The target was an Rrf2 family transcriptional regulator from Planctomycetota.

Target sequence: MISQTGQYALRACVYLAQESGDAACSGARIAGRTGIPAKYLSKILGDLVHAGVLDATRGKGGGFRLRRSPTDIRLLEILSPFESSLRDDTACPFRHGECSSRSPCPGHDRWRIVKDGFRSFVQDMTLAAVATSSVPAKTAPQRKGKRT

Starting minibinder sequence: DEKIRKAIKKFLAEMLKSIRFLLSLMGPGGSSSARRKLKKFLRALRVELKRYNPDSREFRMAERLERALDQ

The predicted pose of the binder on its target:
């Protein structure tokens, strides 16, 4: 599942993917643009640097930037520092011990499908795919008639 | 058995919140591949929500989100 902290982390990374290009962006600007509380964001950005998702640079003009292209960063990388349930196979909702195909709980097959679908989505999905804002570009490239 | 059903309801509600967040993050024009994967996942979740929590706000929200993705 995605906690509030994980949501903040994703929102910050999406902002960096959409707006900052190669330039570093200050934590204050990220907070102002995303609405994430600055104090809370500071720890999140530090944890993302530790996880290898962001780079931090010091000094004037410094800040945070994505360490790799958004096409090379998977959502799981951004979420796993903040979501213990995504770091390993803990998604059995019954908690009686391990749920297995040999000794299935009443909903085992259905929950396995839903659980595995969600985990697979965050494992396979890149930051670029989520941060892409427009799909109509394919149907709207005919931007002619414009003088500019 | 009641504990199991309660855990299932909680799990489904949290999964739906996560899907709703991901949809809000992508906006209306997220990649067609991402939208298709989320739609398939949401459809499976809605079936389970109807089975275990049919009168819930979460089930109704899942229906609305699925219709929105059909656009």
């Amino acid at each position: 599942m995605i906690s509030q902290t994980g949501q903040y982390a994703l929102r910050a990374c999406v902002y960096l993917a959409q707006e900052s290009g190669d330039a570093a962006c200050s934590g204050a600007r990220i907070a102002g643009r995303t609405g994430i509380p600055a104090k809370y964001l500071s720890k999140i950005l530090g944890d993302l640097v530790h996880a290898g998702v962001l780079d931090a640079t010091r000094g004037k003009g410094g800040g945070f930037r994505l360490r790799r292209s958004p096409t090379d960063i998977r959502l799981l990388e951004i979420l796993s520092p903040f979501e213990s349930s995504l770091r390993d196979d803990t998604a059995c909702p019954f908690r009686h011990g391990e749920c297995s195909s040999r000794s299935p709980c009443p909903g085992h097959d259905r929950w396995r499908i839903v659980k595995d679908g969600f985990r697979s989505f965050v494992q396979d999905m890149t930051l670029a795919a989520v941060a892409t804002s427009s799909v109509p570009a394919k149907t709207a490239p005919q931007r002619k008639g414009k003088r500019t | 058995d009641e504990k199991i059903r309660k855990a299932i309801k909680k799990f489904l509600a949290e999964m739906l919140k996560s899907i709703r967040f991901l949809l809000s993050l992508m906006g209306p024009g997220g990649s067609s591949s991402a939208r298709r994967k989320l739609k398939k996942f949401l459809r499976a979740l809605r079936v389970e929500l109807k089975r275990y929590n049919p009168d819930s706000r979460e089930f109704r929200m899942a229906e609305r989100l699925e219709r929105a993705l059909d656009q």

All structures and binding changes described here were predicted by computation, and none was observed in an experiment.

The first trial made A7L/L22F in the binder's first helix. A7 had no lasting contact with the target, while L22 lay against target I2 and F121. With these mutations, the binder was predicted to bind about equally well, so the starting design remained the current lead. L7 reached target F94, and F22 added target L10, L75, F118 and V122. A wider set of contacts evidently need not mean a better fit, although opposing effects of the two mutations could not be excluded.

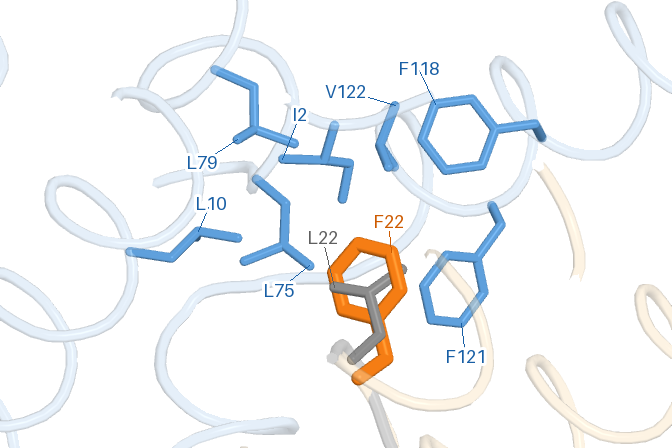
Binder L22F near target I2, L10, L75, F118 and F121, with the old side chain gray, the new one orange and target residues blue. Each close-up shows one of several predicted models, with close polar atoms joined by dashes; the text counts only contacts that most of the models share.

The second trial made F41Y/E48L in the second helix. F41 rested on target V114, G117 and F118, and E48 formed a salt bridge with target R110. The computed effect was neutral for binding. Y41 lost V114, while L48 gave up the salt bridge but touched both R110 and V114. Nonpolar contact may have compensated for the lost charge pair.

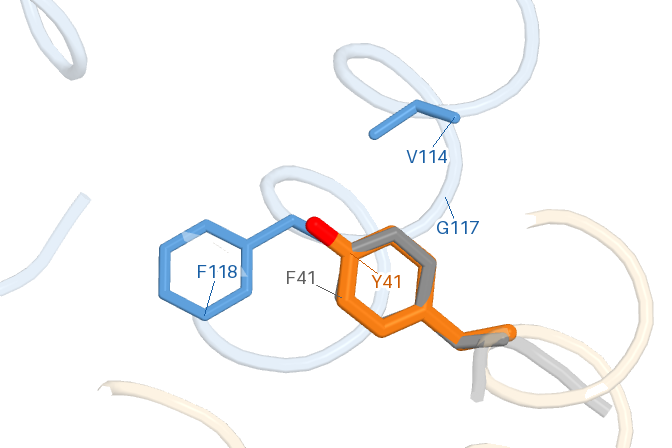
Binder F41Y with target V114, G117 and F118.

Next came Y52F, which removed the hydroxyl from a second-helix residue that had no persistent hold on the target. Relative to the current lead, the variant was predicted to bind about the same. F52 met target W111, and binder K37 picked up target M125, but these additions seemed too peripheral to matter.

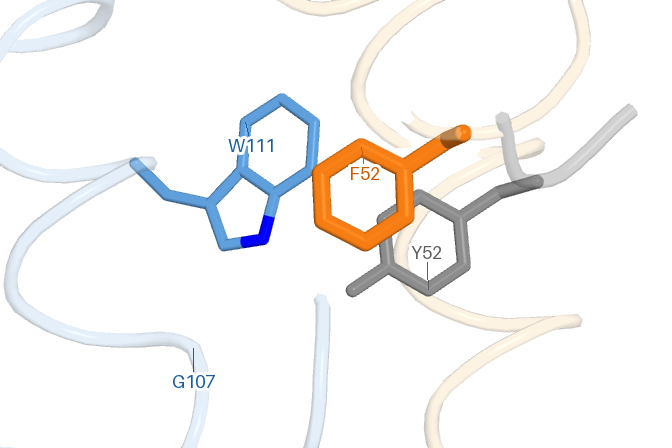
Binder Y52F with target G107 and W111.

The fourth trial combined I4T/M15I in the first helix. I4 only grazed target F94, and M15 lay against target M1 and F118. The variant's modelled affinity stayed level with the current lead. T4 made no lasting contact, and I15 kept F118 while exchanging M1 for V114. There was little to lose at position 4, and one hydrophobic contact plausibly replaced another at 15.

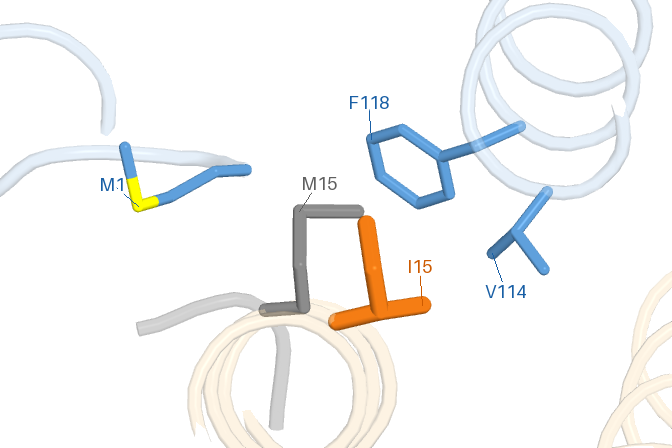
Binder M15I with target M1, V114 and F118.

I4V then shortened the same isoleucine, with its faint touch on target F94, by one carbon. With valine there, the binder was expected to bind equally well. V4 settled against target P106 instead, suggesting that this end of the helix could change partners at little cost.

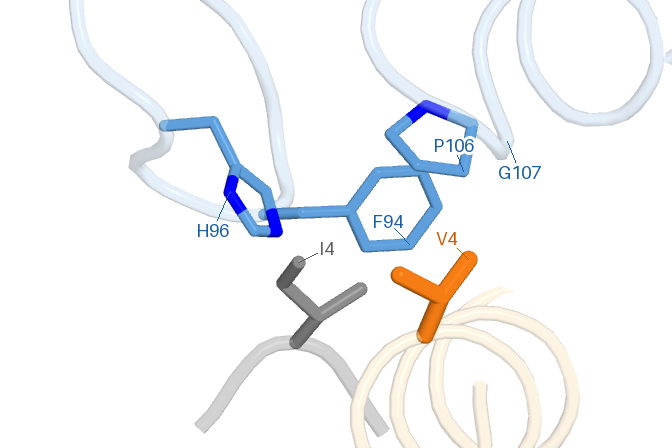
Binder I4V with target F94, H96, P106 and G107.

The sixth trial, E14D, shortened a first-helix glutamate that leaned on target M1. Its predicted effect on binding was neutral. D14 kept the negative charge but only brushed M1, so the original contact probably contributed little.

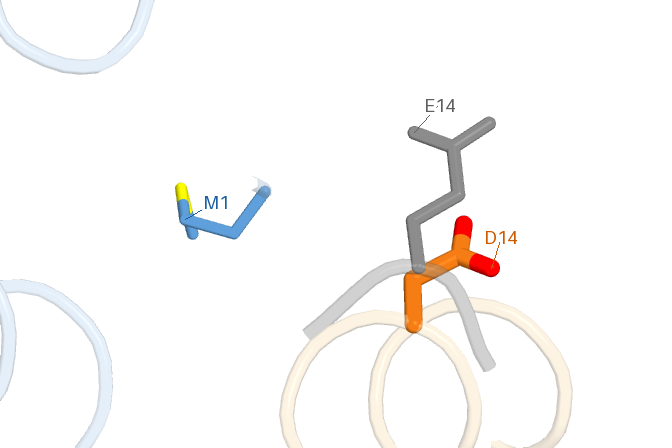
Binder E14D with target M1.

The seventh trial made I8M/G27P. In the first helix, I8 touched only target F94, and G27, in the loop between the helices, had no regular partner. Relative to the current lead, the pair was predicted to bind far better, and this design became the new lead. M8 kept F94 and extended to target R110 and W111, while P27 met target S133. Binder I19 and L22 also gained target F118, though a few contacts elsewhere disappeared. Flexible methionine may have reached a surface that branched isoleucine could not, and proline may have stiffened the loop. Neither was tested alone, so the credit belonged to the pair.

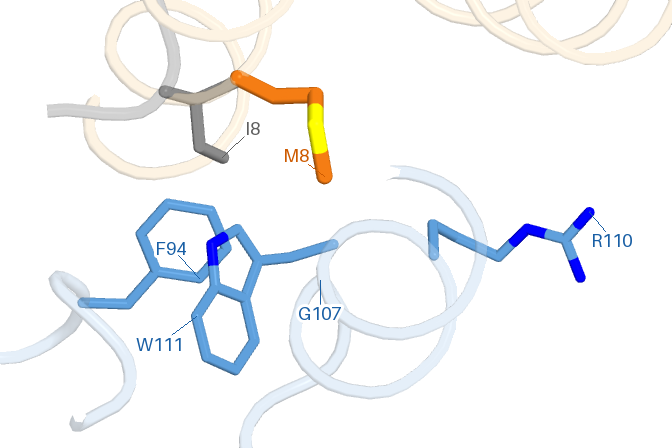
Binder I8M with target F94, G107, R110 and W111.

On this background, M15F/A34Y put an aromatic ring on each helix. M15 contacted target M1, V114 and F118, and A34 sat against target M125 and A129. The variant's predicted affinity sank far below the current lead. Yet F15 added target K115, Y34 made a hydrogen bond to the backbone of target D124, and binder K37 formed a salt bridge with D124. These gains did not explain the result. One or both rings may have been too bulky for the helices to sit comfortably.

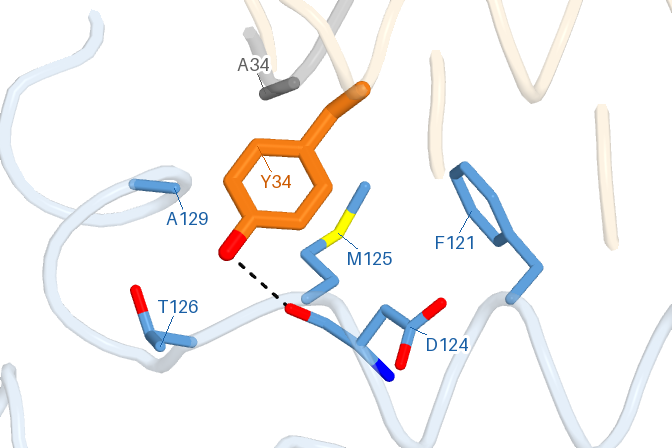
Binder A34Y with target F121, D124, M125 and A129.

The ninth trial was S18Y in the first helix. S18 formed a hydrogen bond to the backbone of target I2 and also touched I2 and F118. With tyrosine in its place, the binder was predicted to bind worse. Y18 reached target Q7 and L79, but the hydrogen bond was gone, and binder L22 lost target I2 and F118. A small polar side chain probably suited this spot because it could satisfy the target's backbone without displacing its neighbors.

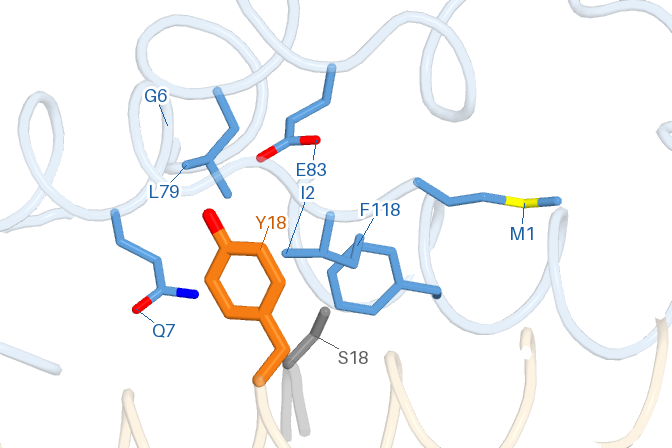
Binder S18Y with target M1, I2, Q7, L79 and F118.

L45K then placed a positive charge in the second helix, where L45 had made only glancing contact with target V114. The computed effect was strongly unfavorable for binding. K45 lay against V114, but along the same helix, binder A34 lost target M125, K37 lost F121, and E48 lost its close packing with R110. Lysine was probably a poor match for a nonpolar neighbor, and the leucine may also have helped hold the binder's helices together.

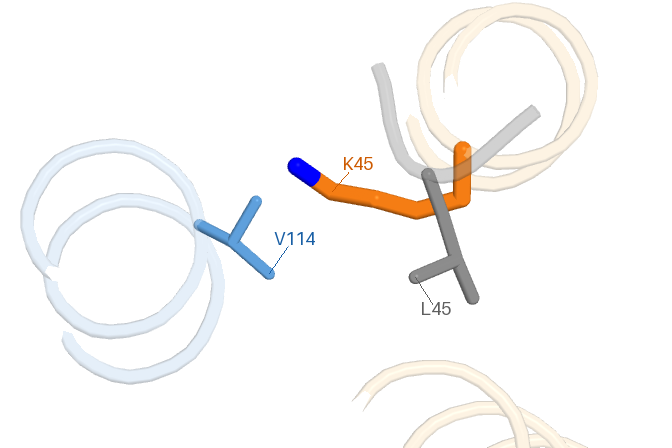
Binder L45K with target V114.

The eleventh trial returned to I4V, now in a design where I4 touched target F94 and C105. Relative to the current lead, it was modelled as binding about the same. V4 retained both partners, so the extra carbon of isoleucine again appeared dispensable.

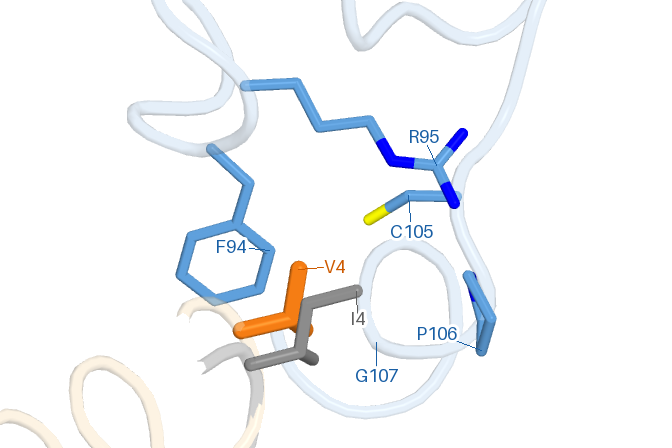
Binder I4V with target F94, C105 and P106.

Next, L22I changed the shape of a first-helix side chain without changing its size. L22 sat among target I2, F118 and F121. The variant's predicted affinity rose above the current lead, and the mutation was carried forward. I22 had the same partners, while binder I19 gained target F121. Branching closer to the backbone may have fitted this hydrophobic pocket more snugly, a difference that the identities of the partners alone would not reveal.

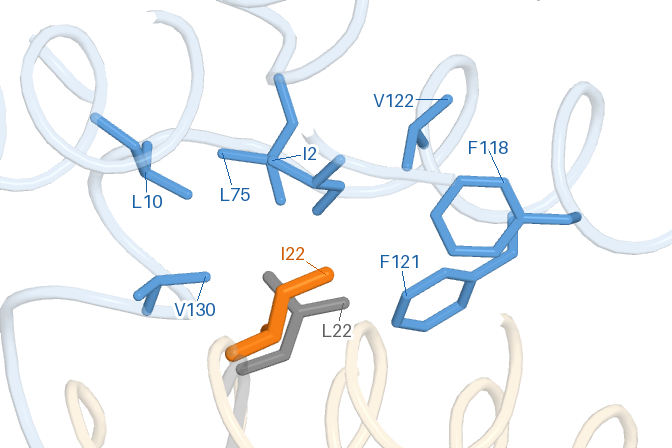
Binder L22I with target I2, L10, L75, F118 and F121.

The thirteenth trial, I22Y, replaced that isoleucine, lodged against target I2, F118 and F121, with a hydroxyl-bearing ring. With this mutation, the binder was expected to bind far worse. Y22 reached target L10 and L75 but left I2. Binder I19 lost target F118 and F121, and binder M26 lost V130. Since phenylalanine had seemed tolerable in the earlier double mutant, the hydroxyl's added length and polarity in an oily pocket were plausible causes.

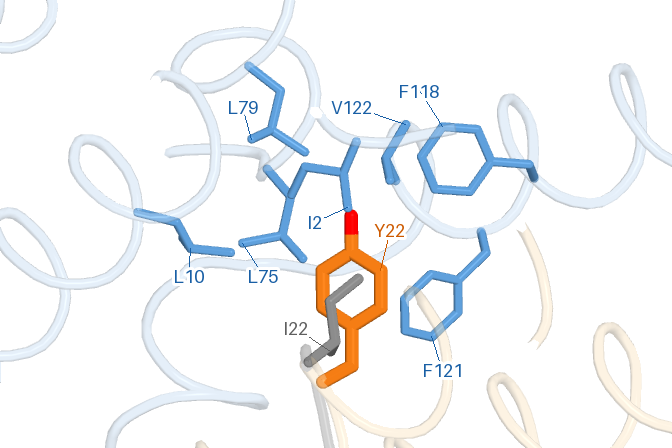
Binder I22Y with target I2, L10, L75, F118 and F121.

A34L/Y52G then altered both ends of the second helix. A34 touched target M125, and Y52 by now rested on target R110. The predicted effect was strongly unfavorable for binding. L34 added target F121 and V130, G52 offered no contact, and binder I19 lost F121. Leucine may have crowded the interface, or glycine may have loosened the helix while giving up R110. Both variants that enlarged A34 had fared badly, but each carried another mutation, leaving the cause open.

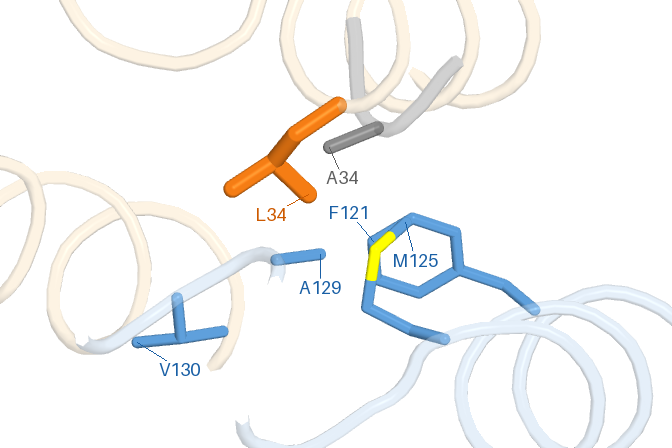
Binder A34L with target F121, M125, A129 and V130.

The fifteenth trial made L38W in the second helix, where L38 contacted target F121. Relative to the current lead, the variant was computed to bind far worse. W38 kept F121 and added target M125, but binder I19 lost F121, and binder K37 lost target D124 and M125. The broad double ring probably took up room that its neighbors needed.

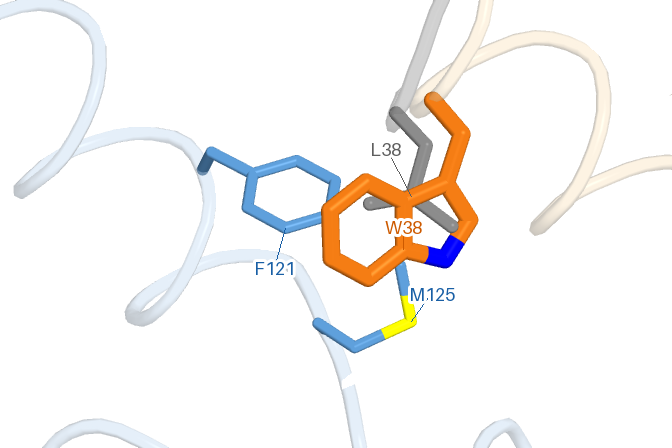
Binder L38W with target F121 and M125.

I22W then put the largest side chain into the pocket where I22 met target I2, F118 and F121. The variant's modelled affinity fell far below the current lead. W22 kept those partners and added target L10, L75, L79 and V122. Farther along the helix, however, binder I4 lost target C105, F11 lost K115, and L12 lost V114. Overfilling the pocket may have shifted the whole helix, trading a distributed fit for local contact.

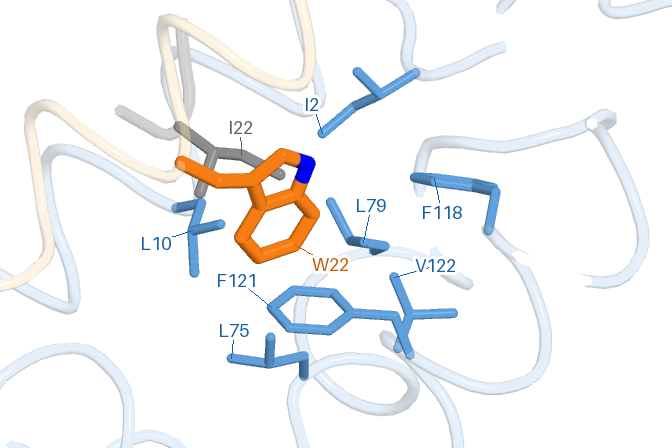
Binder I22W with target I2, L10, L75, L79, F118, F121 and V122.

The seventeenth trial, I19A, trimmed a first-helix residue that touched target F118 and F121. With alanine there, the binder was predicted to bind about equally well, and the current lead was kept. A19 reached neither ring, and binder K37 lost target M125. In this design, the surrounding side chains apparently covered the patch well enough without I19.

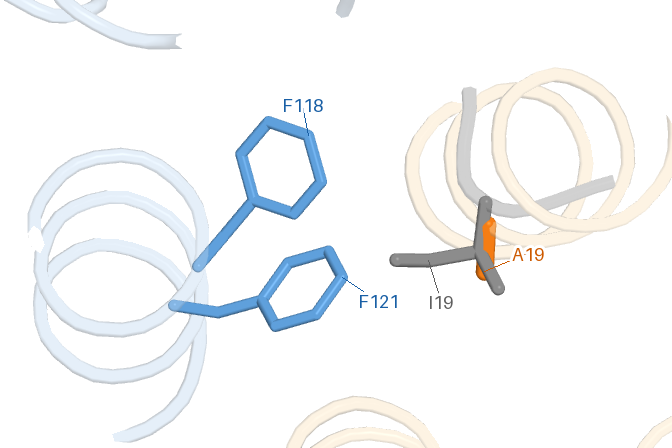
Binder I19A with target F118 and F121.

L38F followed, placing a single aromatic ring where L38 met target F121. Its computed effect was favorable for binding, and the variant became the current lead. F38 contacted target F121 and M125, while binder I19 lost F118 but held on to F121. Tryptophan had reached the same target residues, so the difference probably lay in size: phenylalanine could fill the space with less disturbance to its neighbors.

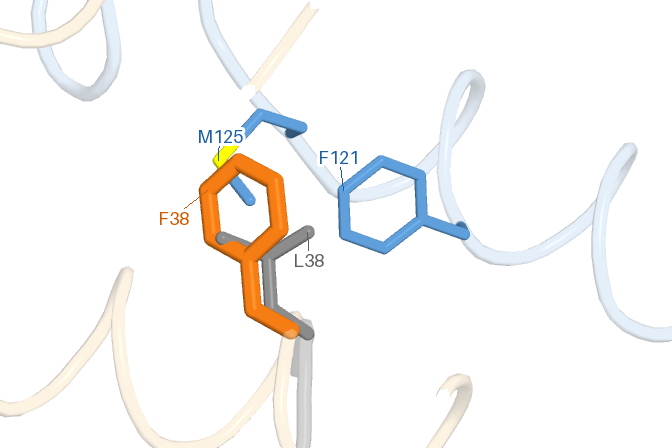
Binder L38F with target F121 and M125.

I19A was then tried with F38 in place, in a design where I19 touched only target F121. Relative to the current lead, it was predicted to bind far worse. A19 again made no lasting contact, but this time binder I22 also lost target F118, I4 lost C105, and P27 lost A131. I19 may have become a necessary support once the ring at 38 rearranged the packing around F121. A mutation's effect in one background was therefore no guarantee of its effect in another.

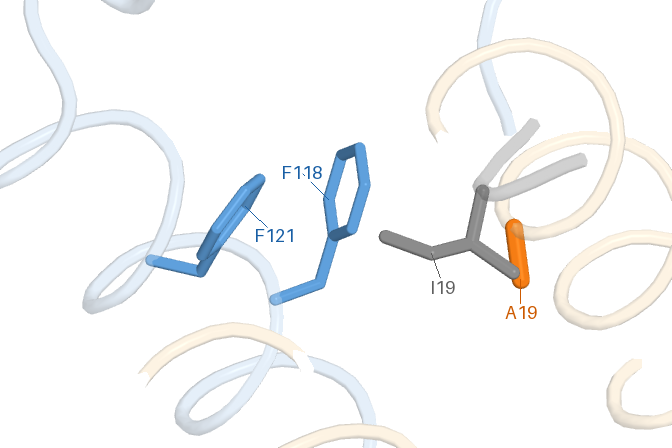
Binder I19A in the F38 design, with target F118 and F121.

The best design overall carried I8M/L22I/G27P/L38F. It was predicted to bind far better than the start, and its interface was modelled with confidence.

Final sequence: DEKIRKAMKKFLAEMLKSIRFILSLMPPGGSSSARRKFKKFLRALRVELKRYNPDSREFRMAERLERALDQ

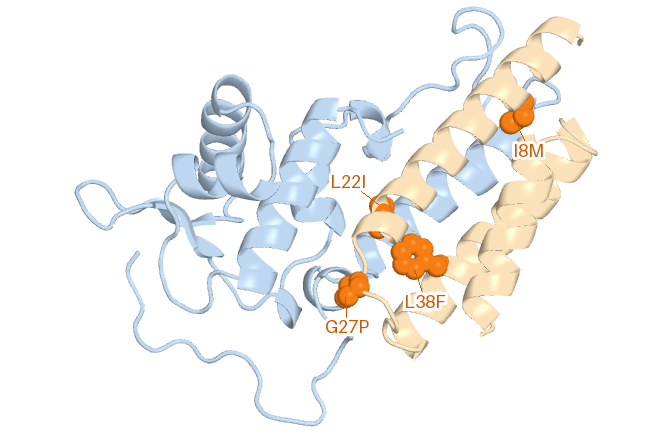
The final complex, with the target pale blue, the binder pale orange and side chains that differ from the start shown as orange spheres.

Taken together, the predictions favored a continuous, closely fitted hydrophobic face against target V114, F118, F121 and M125. On the binder, this meant isoleucine at 22, phenylalanine at 38 and, alongside that ring, isoleucine at 19. Methionine at 8, reaching target F94, R110 and W111, was favored together with proline at loop position 27. Small, polar S18 was worth keeping for its hydrogen bond to the backbone of target I2, as was nonpolar L45. Binder F11, M15, F21, L25 and F41 completed the hydrophobic face, although their individual contributions were not isolated. Positions 4 and 14 accepted conservative changes, and the salt bridge from binder E48 to target R110 appeared replaceable in the one paired test.

The predictions argued against tyrosine at binder position 18, tyrosine or tryptophan at 22, tryptophan at 38, lysine at 45 and, less certainly, larger residues at 34. They favored side chains that filled the available space while preserving their neighbors' contacts over those that simply touched more of the target.